Engineer: The target is a DUF6301 family protein from Cellulomonas dongxiuzhuiae, possibly just one domain: MNEEKDAVAQAAAAQEVAVLLEALGQVAWPADREVVLRLAEGLGWRVTRASSAGLRFVTSLAVDDPRARALLGDESAGTSKLESLTVNVSDRDEADAAAVHAAFESVCASVADVLGPEVRRDAWEYPRRAWDFASGGRIVLQDLHDVVILKLLSRDMADLERDEVRLGIDPNRVPGTGHDDLENALRQMRRCGRSEGRGQ

The starting binder is an antibody Fv: VH: QVQLVQSGAEVKKPGASVKVSCKASGYNITDFRIGWFRQAPGQGLEWIGDILPRLGDINYNEIFKGKATMTADTSTNTAYMELSSLRSEDTAVYYCSRQYPDGSFDYWGQGTLVTVSS VL: DIQMTQRPDSLSASVGDRVTMSCKSSQSLFSYSNVQYYLTWYQQKPGQPPKLLIYWASMQESGVPDRFSGSGSGTDFTFTISSLQPEDIATYYCQNGLYRPFTFGQGTKVEIK

Structure prediction before any mutation:
């Protein structure tokens, strides 16, 4: 039996991706809860839940599970800063990972049409590609085998990932590896302002 | 619909081995990790290990190394866990479950009761 | 290994009550590579496998009723049933999904008065 691409998981249309990326590219860092709410309003998204830790949305994307989530920093630390925004950008297909991968390649092409070539590509357990905005924020597309997600990383979170790559740490690592322990140590060093101790 | 179906209950004597099967339907087992768990009667859950058949990546909880052996047969879409040198304290329900990239275990087998008694 | 401590061990409440329980991890469950908290909540009824309710500390799994919610960050997490229903009699577990070994709390048993 031939597998046909039009029988596969649908990807968000190129124009939908372009509209999304234009809005995300306007985010200045640091961003707060109100920036995210105005972003969602402009995209026609509906808030489905709000808490101190984040926001959840139904998006306007033409996919069968149109969810998004913004993770905000701990308000007990003074301000709620956007750390990441995760958006479903394909249909969900539990049975056909090849169809989801085709959708992933389609969205990658749509992102590349807007942002140019990716700055990073990883293919360990879950294929992943990244692009940078001039603001320092980062777009990550990831093939989860049953759905494609697009993540916006804040400048601070993207900087940690850039540091991991520079140090030879795999940012697409499986949870529970020793890399997570090293990541925590490096993050503590950077948040404490000891960046100049990294090896001149 | 994703479903995990495990082999039936087993009664074993101390020192024996048991091999529990976990057959998946609705998805290909090469696409996600399968974790194995133990739950002794009236107790909580204990992670034994996980396997990703696509990459041949296997991780064991240190306390089960040498005790548990996990394998997968991609042609039958079935994962297996074998426990050796069974003791009475190995009496438990054993579960398989699919791990999603968010760290959660989203689909679970019905459980397999293994009873070890003399 | 990450220790997961749940409180209380058990509770009894009336139908319609708001029920909360806590989960504390011995280390932060924040993943910098994925920018999420890898804390999961499960419901387990007697004789059944666990059922996933909440992932990433606060995200409801598809098909999970709105009365179930999670919150928290760092090491301190809360699970809430906004209006307890008779079918919610179960033990609830939190789980560390970030660091192997993937550990569970000892559980909070919920009963109806």
């Amino acid at each position: 039996m031939n597998e046909e691409k039009d029988a596969v998981a649908q990807a968000a249309a190129a124009q939908e991706v372009a509209v999304l990326l234009e809005a995300l590219g306007q985010v200045a860092w640091p961003a707060d809860r109100e920036v995210v709410l105005r972003l969602a309003e402009g995209l026609g998204w509906r808030v489905t839940r709000a808490s101190s830790a984040g926001l959840r949305f139904v998006t306007s994307l033409a996919v069968d599970d149109p969810r998004a989530r913004a993770l905000l920093g701990d308000e007990s630390a003074g301000t709620s800063k956007l750390e990441s925004l995760t958006v479903n950008v394909s249909d969900r297909d539990e049975a056909d990972a090849a169809a989801v991968h085709a959708a992933f390649e389609s969205v990658c092409a749509s992102v590349a049409d807007v942002l140019g070539p990716e700055v990073r590509r990883d293919a360990w357990e879950y294929p992943r590609r990244a692009w940078d905005f001039a603001s320092g924020g980062r777009i990550v597309l990831q093939d989860l085998h049953d759905v494609v997600i697009l993540k916006l990383l804040s400048r601070d979170m993207a900087d940690l990932e850039r540091d991991e790559v520079r140090l030879g740490i795999d940012p697409n690592r499986v949870p529970g590896t020793g890399h997570d322990d090293l990541e925590n140590a490096l993050r503590q060093m950077r948040r404490c302002g000891r960046s100049e101790g990294r090896g001149q | 619909q994703v479903q995990l179906v495990q082999s039936g209950a087993e009664v074993k004597k101390p020192g024996a081995s048991v091999k529990v099967s976990c057959k998946a339907s609705g998805y290909n087992i090469t696409d996600f990790r399968i974790g194995w768990f133990r739950q002794a009667p009236g107790q909580g859950l204990e992670w034994i290990g996980d396997i990703l058949p696509r990459l041949g990546d296997i991780n064991y909880n240190e306390i089960f190394k040498g005790k548990a052996t996990m394998t997968a047969d991609t042609s039958t879409n079935t994962a297996y866990m074998e426990l050796s040198s069974l003791r009475s304290e190995d009496t438990a329900v054993y579960y398989c479950s699919r791990q999603y990239p968010d760290g959660s275990f989203d689909y679970w087998g019905q459980g397999t009761l293994v009873t070890v008694s003399s | 290994d990450i220790q997961m401590t749940q409180r209380p061990d058990s509770l009894s409440a009336s139908v319609g009550d708001r029920v909360t329980m806590s989960c504390k991890s011995s280390q932060s469950l924040f993943s910098y590579s994925n920018v999420q908290y890898y804390l999961t909540w499960y419901q387990q009824k007697p004789g059944q496998p666990p059922k996933l309710l909440i992932y990433w500390a606060s995200m409801q799994e598809s098909g999970v009723p709105d009365r179930f919610s999670g919150s928290g960050s760092g090491t301190d997490f809360t699970f809430t049933i906004s209006s307890l229903q008779p079918e919610d009699i179960a033990t609830y577990y939190c789980q560390n999904g970030l660091y192997r070994p993937f550990t569970f709390g000892q559980g909070t048993k919920v009963e109806i008065k």

Numbering runs sequentially along each chain. Where is the site?

Analyst: It spans target loops carrying Glu94, Glu125, His145, Asp146, Pro175 and Gly176, strands carrying Arg69, Ser84 and Lys151, and a helix carrying Met157 and Leu160. I label binder residues heavy or light; all others are the target's. Every structure and outcome here comes from computation, with nothing measured. Each design is built on and compared with the template, the best so far.

Engineer: Does predicted binding survive heavy Leu52Thr + light Tyr32Asn intact?

Analyst: Yes, and it improves, so this becomes the template. Heavy Thr52 in CDR-H2 rests against Glu125 as leucine does, and a small polar side chain may suit that acidic neighbor. Light Asn32 in CDR-L1 only grazes Leu160, where tyrosine sits snugly. Heavy Asp31 and heavy Arg33 gain hydrogen bonds to His145 and the Pro175 backbone, respectively. Neither replacement can take sole credit.

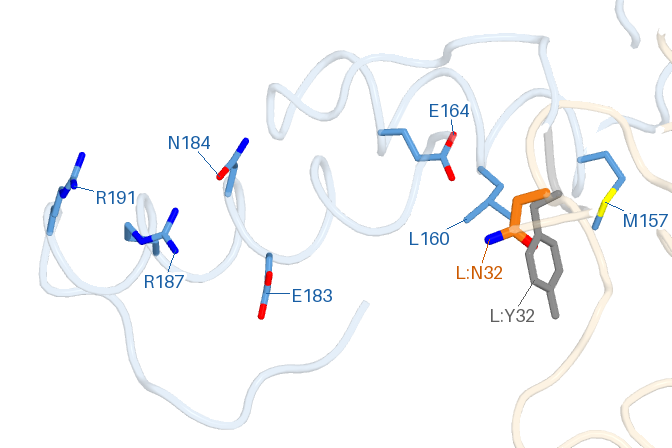
Light Tyr32Asn near Leu160 and Glu164, with the old side chain gray, the new one orange and target residues blue. Dashes in these pictures mark polar contacts in a single prediction; the text follows the consensus of the predictions, so the two can differ.

Engineer: Is the light Gln36Asp + light Gln60Leu design predicted to bind more tightly?

Analyst: No; modelled binding is weaker. Both glutamines make only faint contact. Light Asp36 in CDR-L1 forms salt bridges with Arg69 and Lys151, and light Leu60 in CDR-L2 leans on Arg56. However, heavy Arg33 loses close contact with Glu125 and Val174, and heavy Asp106 approaches the similarly charged Asp146. Those costs may outweigh the gains.

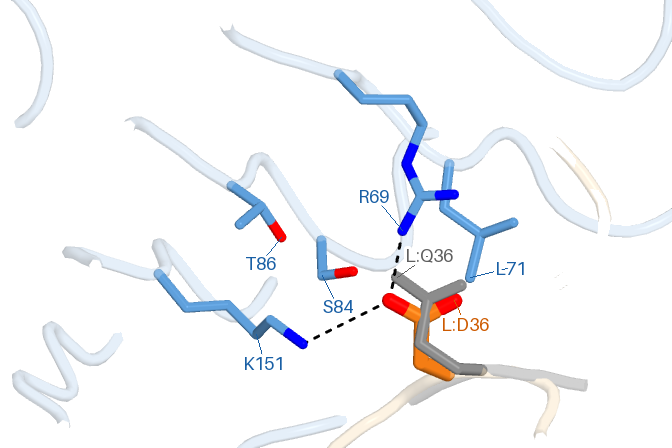
Light Gln36Asp with Arg69, Thr86 and Lys151.

Engineer: Is the binder improved by light Met59Phe?

Analyst: It appears not; the prediction hardly changes. Methionine and phenylalanine both lie against Arg56 and Arg69 from CDR-L2. Arginine's long side chain can probably accommodate either hydrophobic partner.

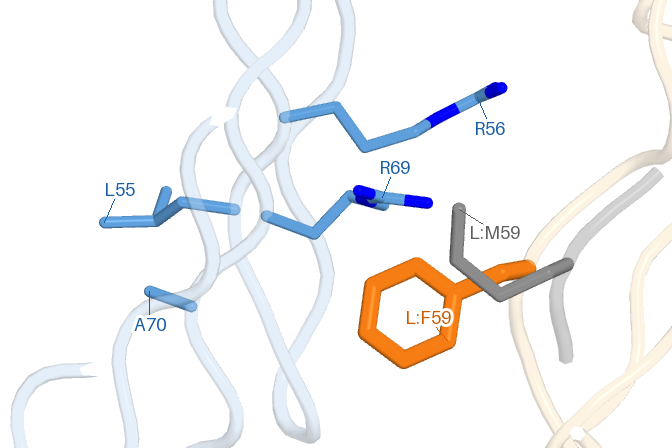
Light Met59Phe beside Arg56 and Arg69.

Engineer: Would light Ser33Asp be an improvement on the template?

Analyst: No, it is predicted to be a large step backward. This CDR-L1 serine brushes Arg128, Pro171 and Arg173, but aspartate ends up near Glu164. The binder moves, and heavy Arg33 loses its hydrogen bond to Pro175. Repulsion between the two acids is a plausible cause.

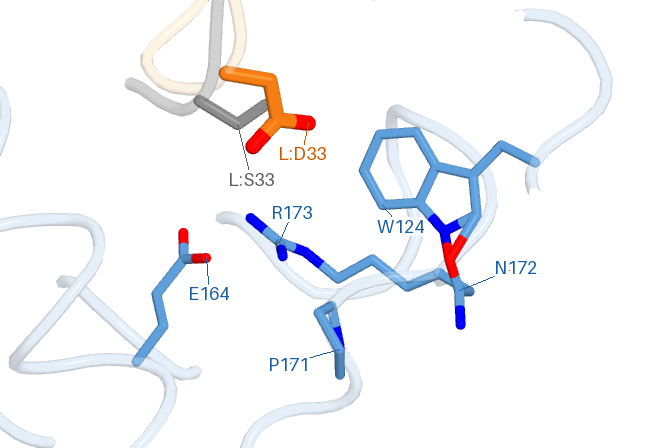
Light Ser33Asp near Glu164, Pro171 and Arg173.

Engineer: Does the binder bind better with heavy Tyr100Asp?

Analyst: No, worse in the prediction. The CDR-H3 tyrosine hydrogen-bonds to Arg92 and Asp146 and rests against the latter. Aspartate gives up those contacts and places a negative charge near Asp146, and both effects probably hurt.

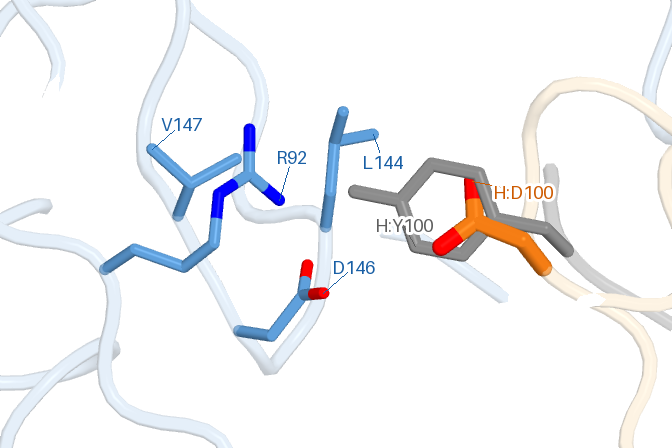
Heavy Tyr100Asp with Arg92 and Asp146.

Engineer: Does light Phe30Tyr + light Ser33Asp leave predicted affinity intact?

Analyst: No, it drops sharply. In the template, light Phe30 in CDR-L1 sits against Met157. This design cannot be placed reliably, so its contacts are unknown. Light Ser33Asp is already very damaging alone, so the tyrosine cannot be judged.

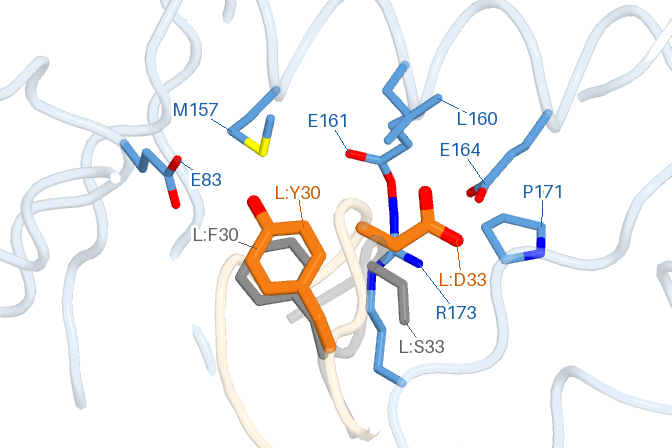
Light Phe30Tyr + light Ser33Asp near Met157 and Glu164, laid onto the template's pose.

Engineer: Does binding hold up with heavy Tyr27Arg + light Phe102Leu?

Analyst: No, it is expected to weaken greatly. Heavy Tyr27 in CDR-H1 skims Glu94 and Ala95, while light Phe102 in CDR-L3 covers Pro175 and Gly176. With both rings gone, no dependable binding arrangement emerges, and I cannot divide the blame.

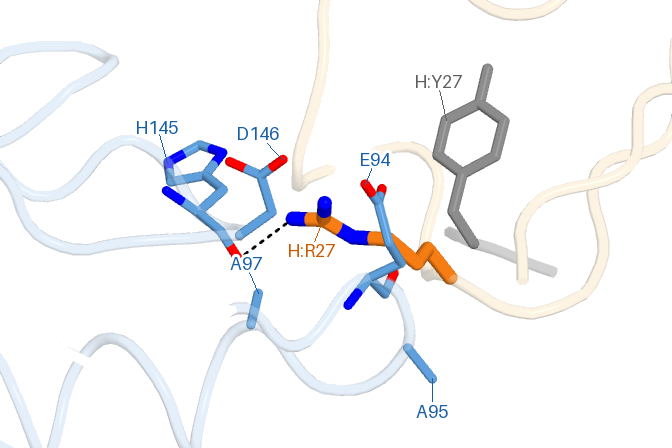
Heavy Tyr27Arg near Glu94, Ala95 and His145.

Engineer: Does heavy Tyr27Arg + heavy Asp31Glu give tighter binding?

Analyst: No; computed binding is far weaker. Heavy Arg27 hydrogen-bonds to the backbones of Glu94 and His145, but heavy Glu31, also in CDR-H1, loses the aspartate's close fit and backbone hydrogen bond with His145. Heavy Val2 also leaves Glu94, and heavy Phe32 leaves Asp146. The longer side chains may unsettle this loop, though neither is tested alone.

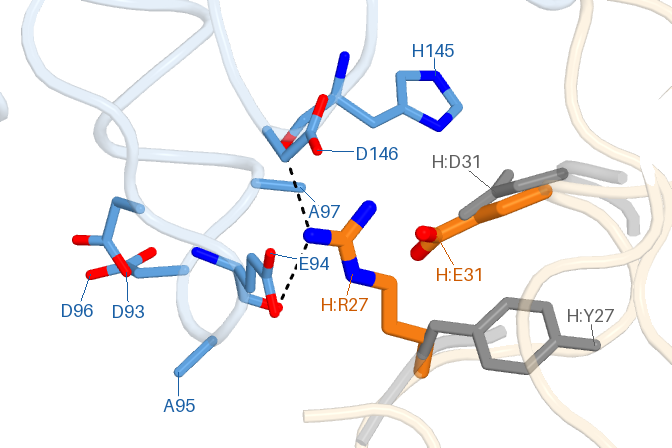
Heavy Tyr27Arg + heavy Asp31Glu near Glu94 and His145, with the template laid onto the new pose.

Engineer: Is the binder improved by light Tyr38Arg + light Phe102Leu?

Analyst: It appears not; predicted binding worsens greatly. Light Tyr38 in CDR-L1 and light Phe102 both press on Pro175. Arginine scarcely reaches it, leucine keeps no consistent contact, and heavy Arg33 loses its hydrogen bond there. Aromatic rings often stack well on proline, so removing both probably strips this loop of support.

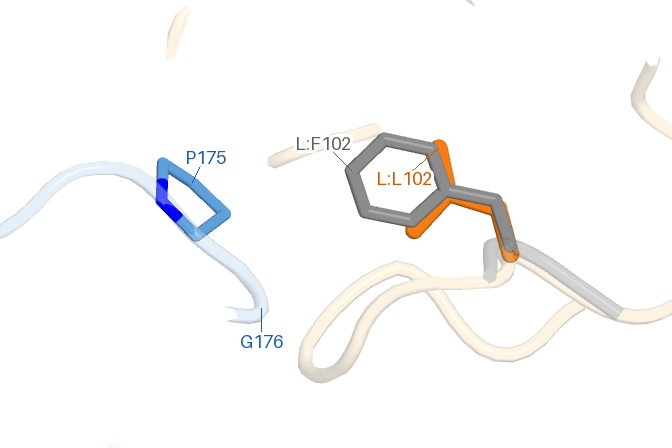
Light Phe102Leu beside Pro175 and Gly176.

Engineer: Is light Tyr99Trp predicted to be a step forward?

Analyst: No, it is roughly equal. In CDR-L3, tyrosine lies against Gly178 and His179, and tryptophan against Asp180 and Asn184. The larger ring seems merely to exchange one patch for another.

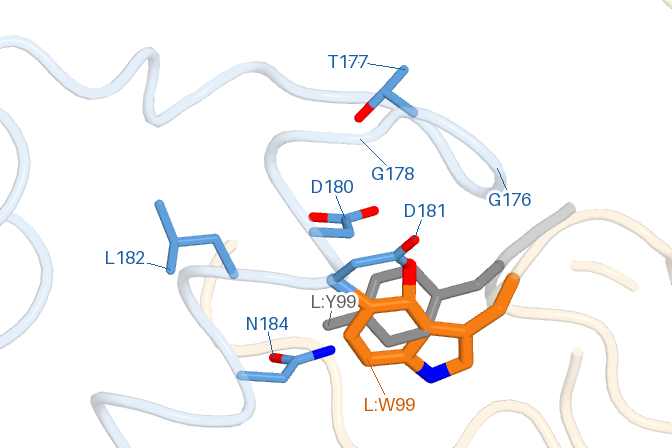
Light Tyr99Trp near Gly178, Asp180 and Asn184.

Engineer: Does the binder bind better with light Phe30Lys?

Analyst: No, it is predicted to bind far worse. Phenylalanine's contact with Met157 disappears, and lysine finds no lasting partner. The binder repositions, and heavy Asp31 loses its hydrogen bond to His145. A flexible, charged side chain is probably a poor substitute for a ring at this hydrophobic spot.

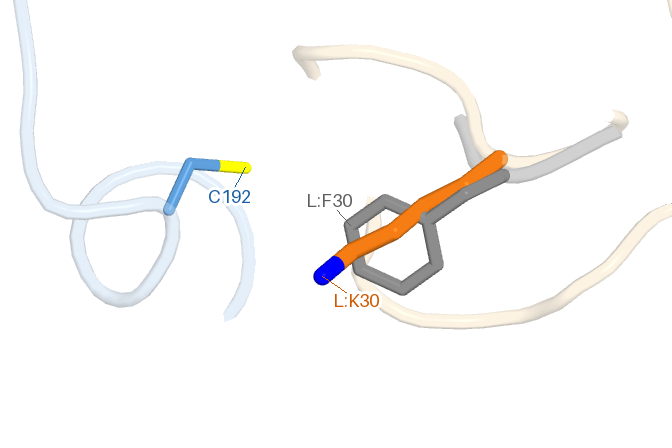
Light Phe30Lys with the target's Cys192, the template laid onto the new pose.

Engineer: Does heavy Asp106Lys leave affinity intact?

Analyst: Predicted affinity actually increases, making this the new template. The CDR-H3 aspartate has no stable target contact, whereas lysine forms a salt bridge with Glu94. Heavy Arg98 adds a hydrogen bond to the Glu94 backbone and heavy Tyr27 settles against Ala95, although heavy Tyr100 loses its hydrogen bond to Asp146. Matching the loop's negative charge likely explains the gain.

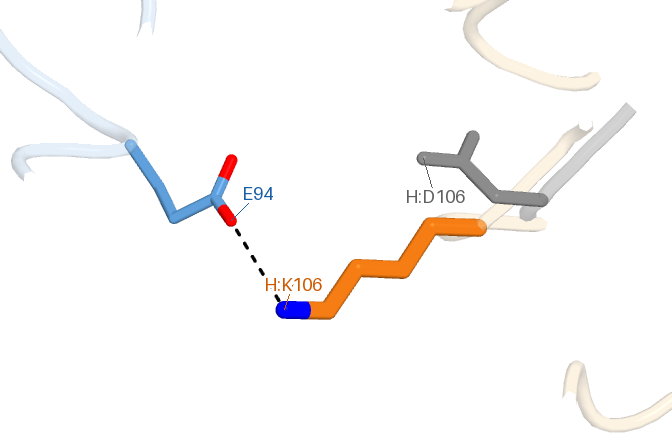
Heavy Asp106Lys with Glu94.

Engineer: Does binding survive heavy Tyr100Gln intact?

Analyst: No, it weakens in the model. The tyrosine now hydrogen-bonds to Glu94 and fits against both Glu94 and Asp146. Glutamine only brushes Tyr126 and Asp146, and heavy Arg98 loses its bond to the Glu94 backbone. Since a neutral replacement also costs something, the ring's bulk and reach probably matter beyond charge.

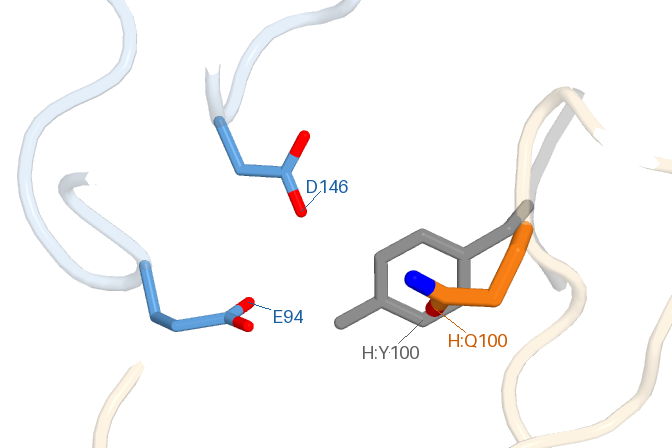
Heavy Tyr100Gln near Glu94 and Asp146.

Engineer: Does the heavy Tyr27Lys + light Val35Gln design bind more tightly?

Analyst: No; predicted binding is much weaker. In the template, heavy Tyr27 meets Ala95, and light Val35 in CDR-L1 nestles against Glu83, Ser84 and Met157, its backbone hydrogen-bonded to Ser84. The new design has no trustworthy placement. Glutamine may fit that niche poorly, but the lysine could equally be responsible.

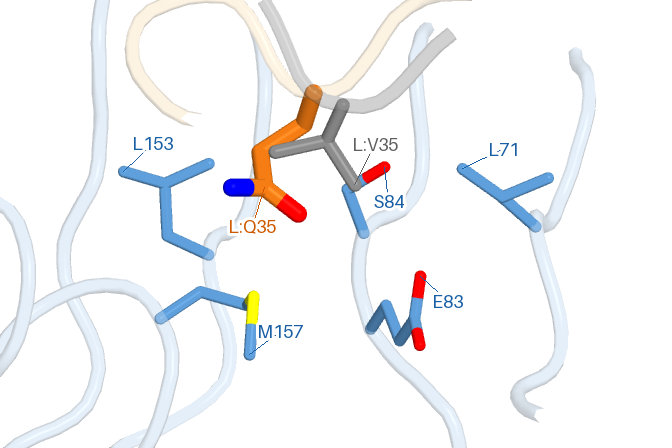
Light Val35Gln among Glu83, Ser84 and Met157.

Engineer: Is the binder improved by heavy Gly26Glu + light Tyr55Phe?

Analyst: It appears not; computed binding stays about level. Heavy Glu26 in CDR-H1 grazes Ala95, just as glycine does. In the framework, light Phe55 lacks the tyrosine's hydroxyl and loses its hydrogen bond to Arg67. That bond may be dispensable, or offset by new ones from light Asn32 to Glu183 and light Tyr99 to Asn184.

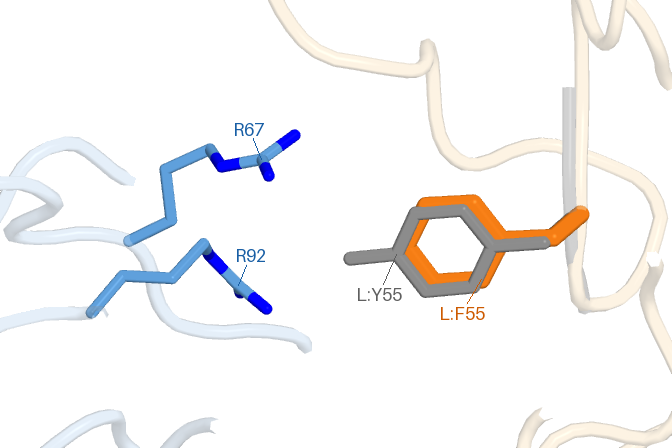
Light Tyr55Phe near Arg67 and Arg92.

Engineer: Is light Asn32Tyr + light Gln36Glu predicted to improve on the template?

Analyst: No, they are roughly equal. The restored light Tyr32 contacts Leu160, as the asparagine does in this template. Light Gln36 hydrogen-bonds to Arg69 and Thr86; glutamate keeps the Thr86 bond and forms salt bridges with Arg69 and Lys151. Meanwhile heavy Tyr100 fits less closely against Glu94. As with aspartate at this position, the salt bridges bring no net gain, though a second replacement clouds both comparisons.

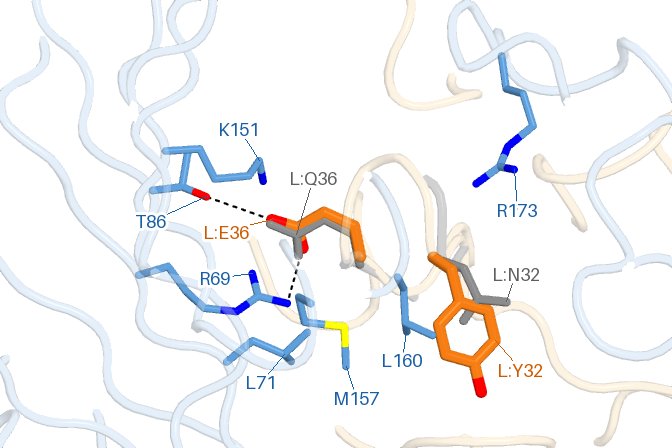
Light Asn32Tyr + light Gln36Glu with Arg69, Lys151 and Leu160.

Engineer: Which design comes out best overall?

Analyst: The one carrying heavy Leu52Thr + heavy Asp106Lys + light Tyr32Asn. It is predicted to bind far better than the start, with a confidently modelled interface: VH: QVQLVQSGAEVKKPGASVKVSCKASGYNITDFRIGWFRQAPGQGLEWIGDITPRLGDINYNEIFKGKATMTADTSTNTAYMELSSLRSEDTAVYYCSRQYPDGSFKYWGQGTLVTVSS VL: DIQMTQRPDSLSASVGDRVTMSCKSSQSLFSNSNVQYYLTWYQQKPGQPPKLLIYWASMQESGVPDRFSGSGSGTDFTFTISSLQPEDIATYYCQNGLYRPFTFGQGTKVEIK

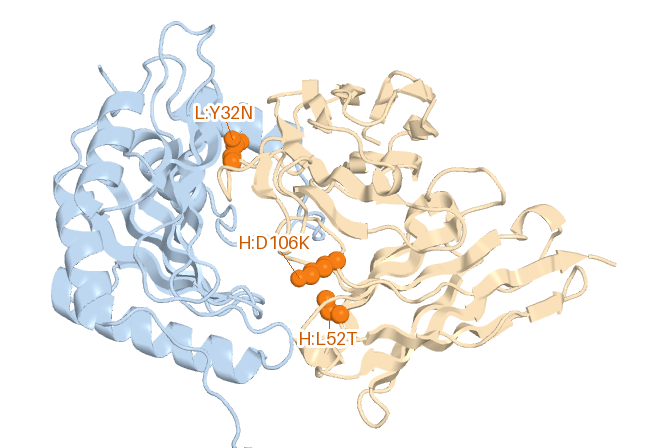
The final complex, target pale blue and binder pale orange, with side chains that differ from the start as orange spheres.

Engineer: What does this target want from a binder?

Analyst: The predictions favor positive charge facing its acidic loops: heavy Arg98 and heavy Lys106 at Glu94, and heavy Arg33 at Glu125. They also favor the aromatic heavy Tyr100 against Glu94 and Asp146, and the hydrophobic light Phe30, which meets Met157 in earlier designs and Leu71 in the final one.

On evidence from paired replacements only, they favor keeping the rings of light Tyr38 and light Phe102 over Pro175, the compact light Val35 by Ser84, and heavy Tyr27 and heavy Asp31 by Ala95 and His145. Light positions 59 and 99 tolerate the bulky alternatives tried, without benefit.

They disfavor aspartate at light 33, near Glu164, or at heavy 100, near Asp146. They also disfavor trading a well-seated ring for a charged or polar side chain, or pursuing a new salt bridge at the expense of existing contacts.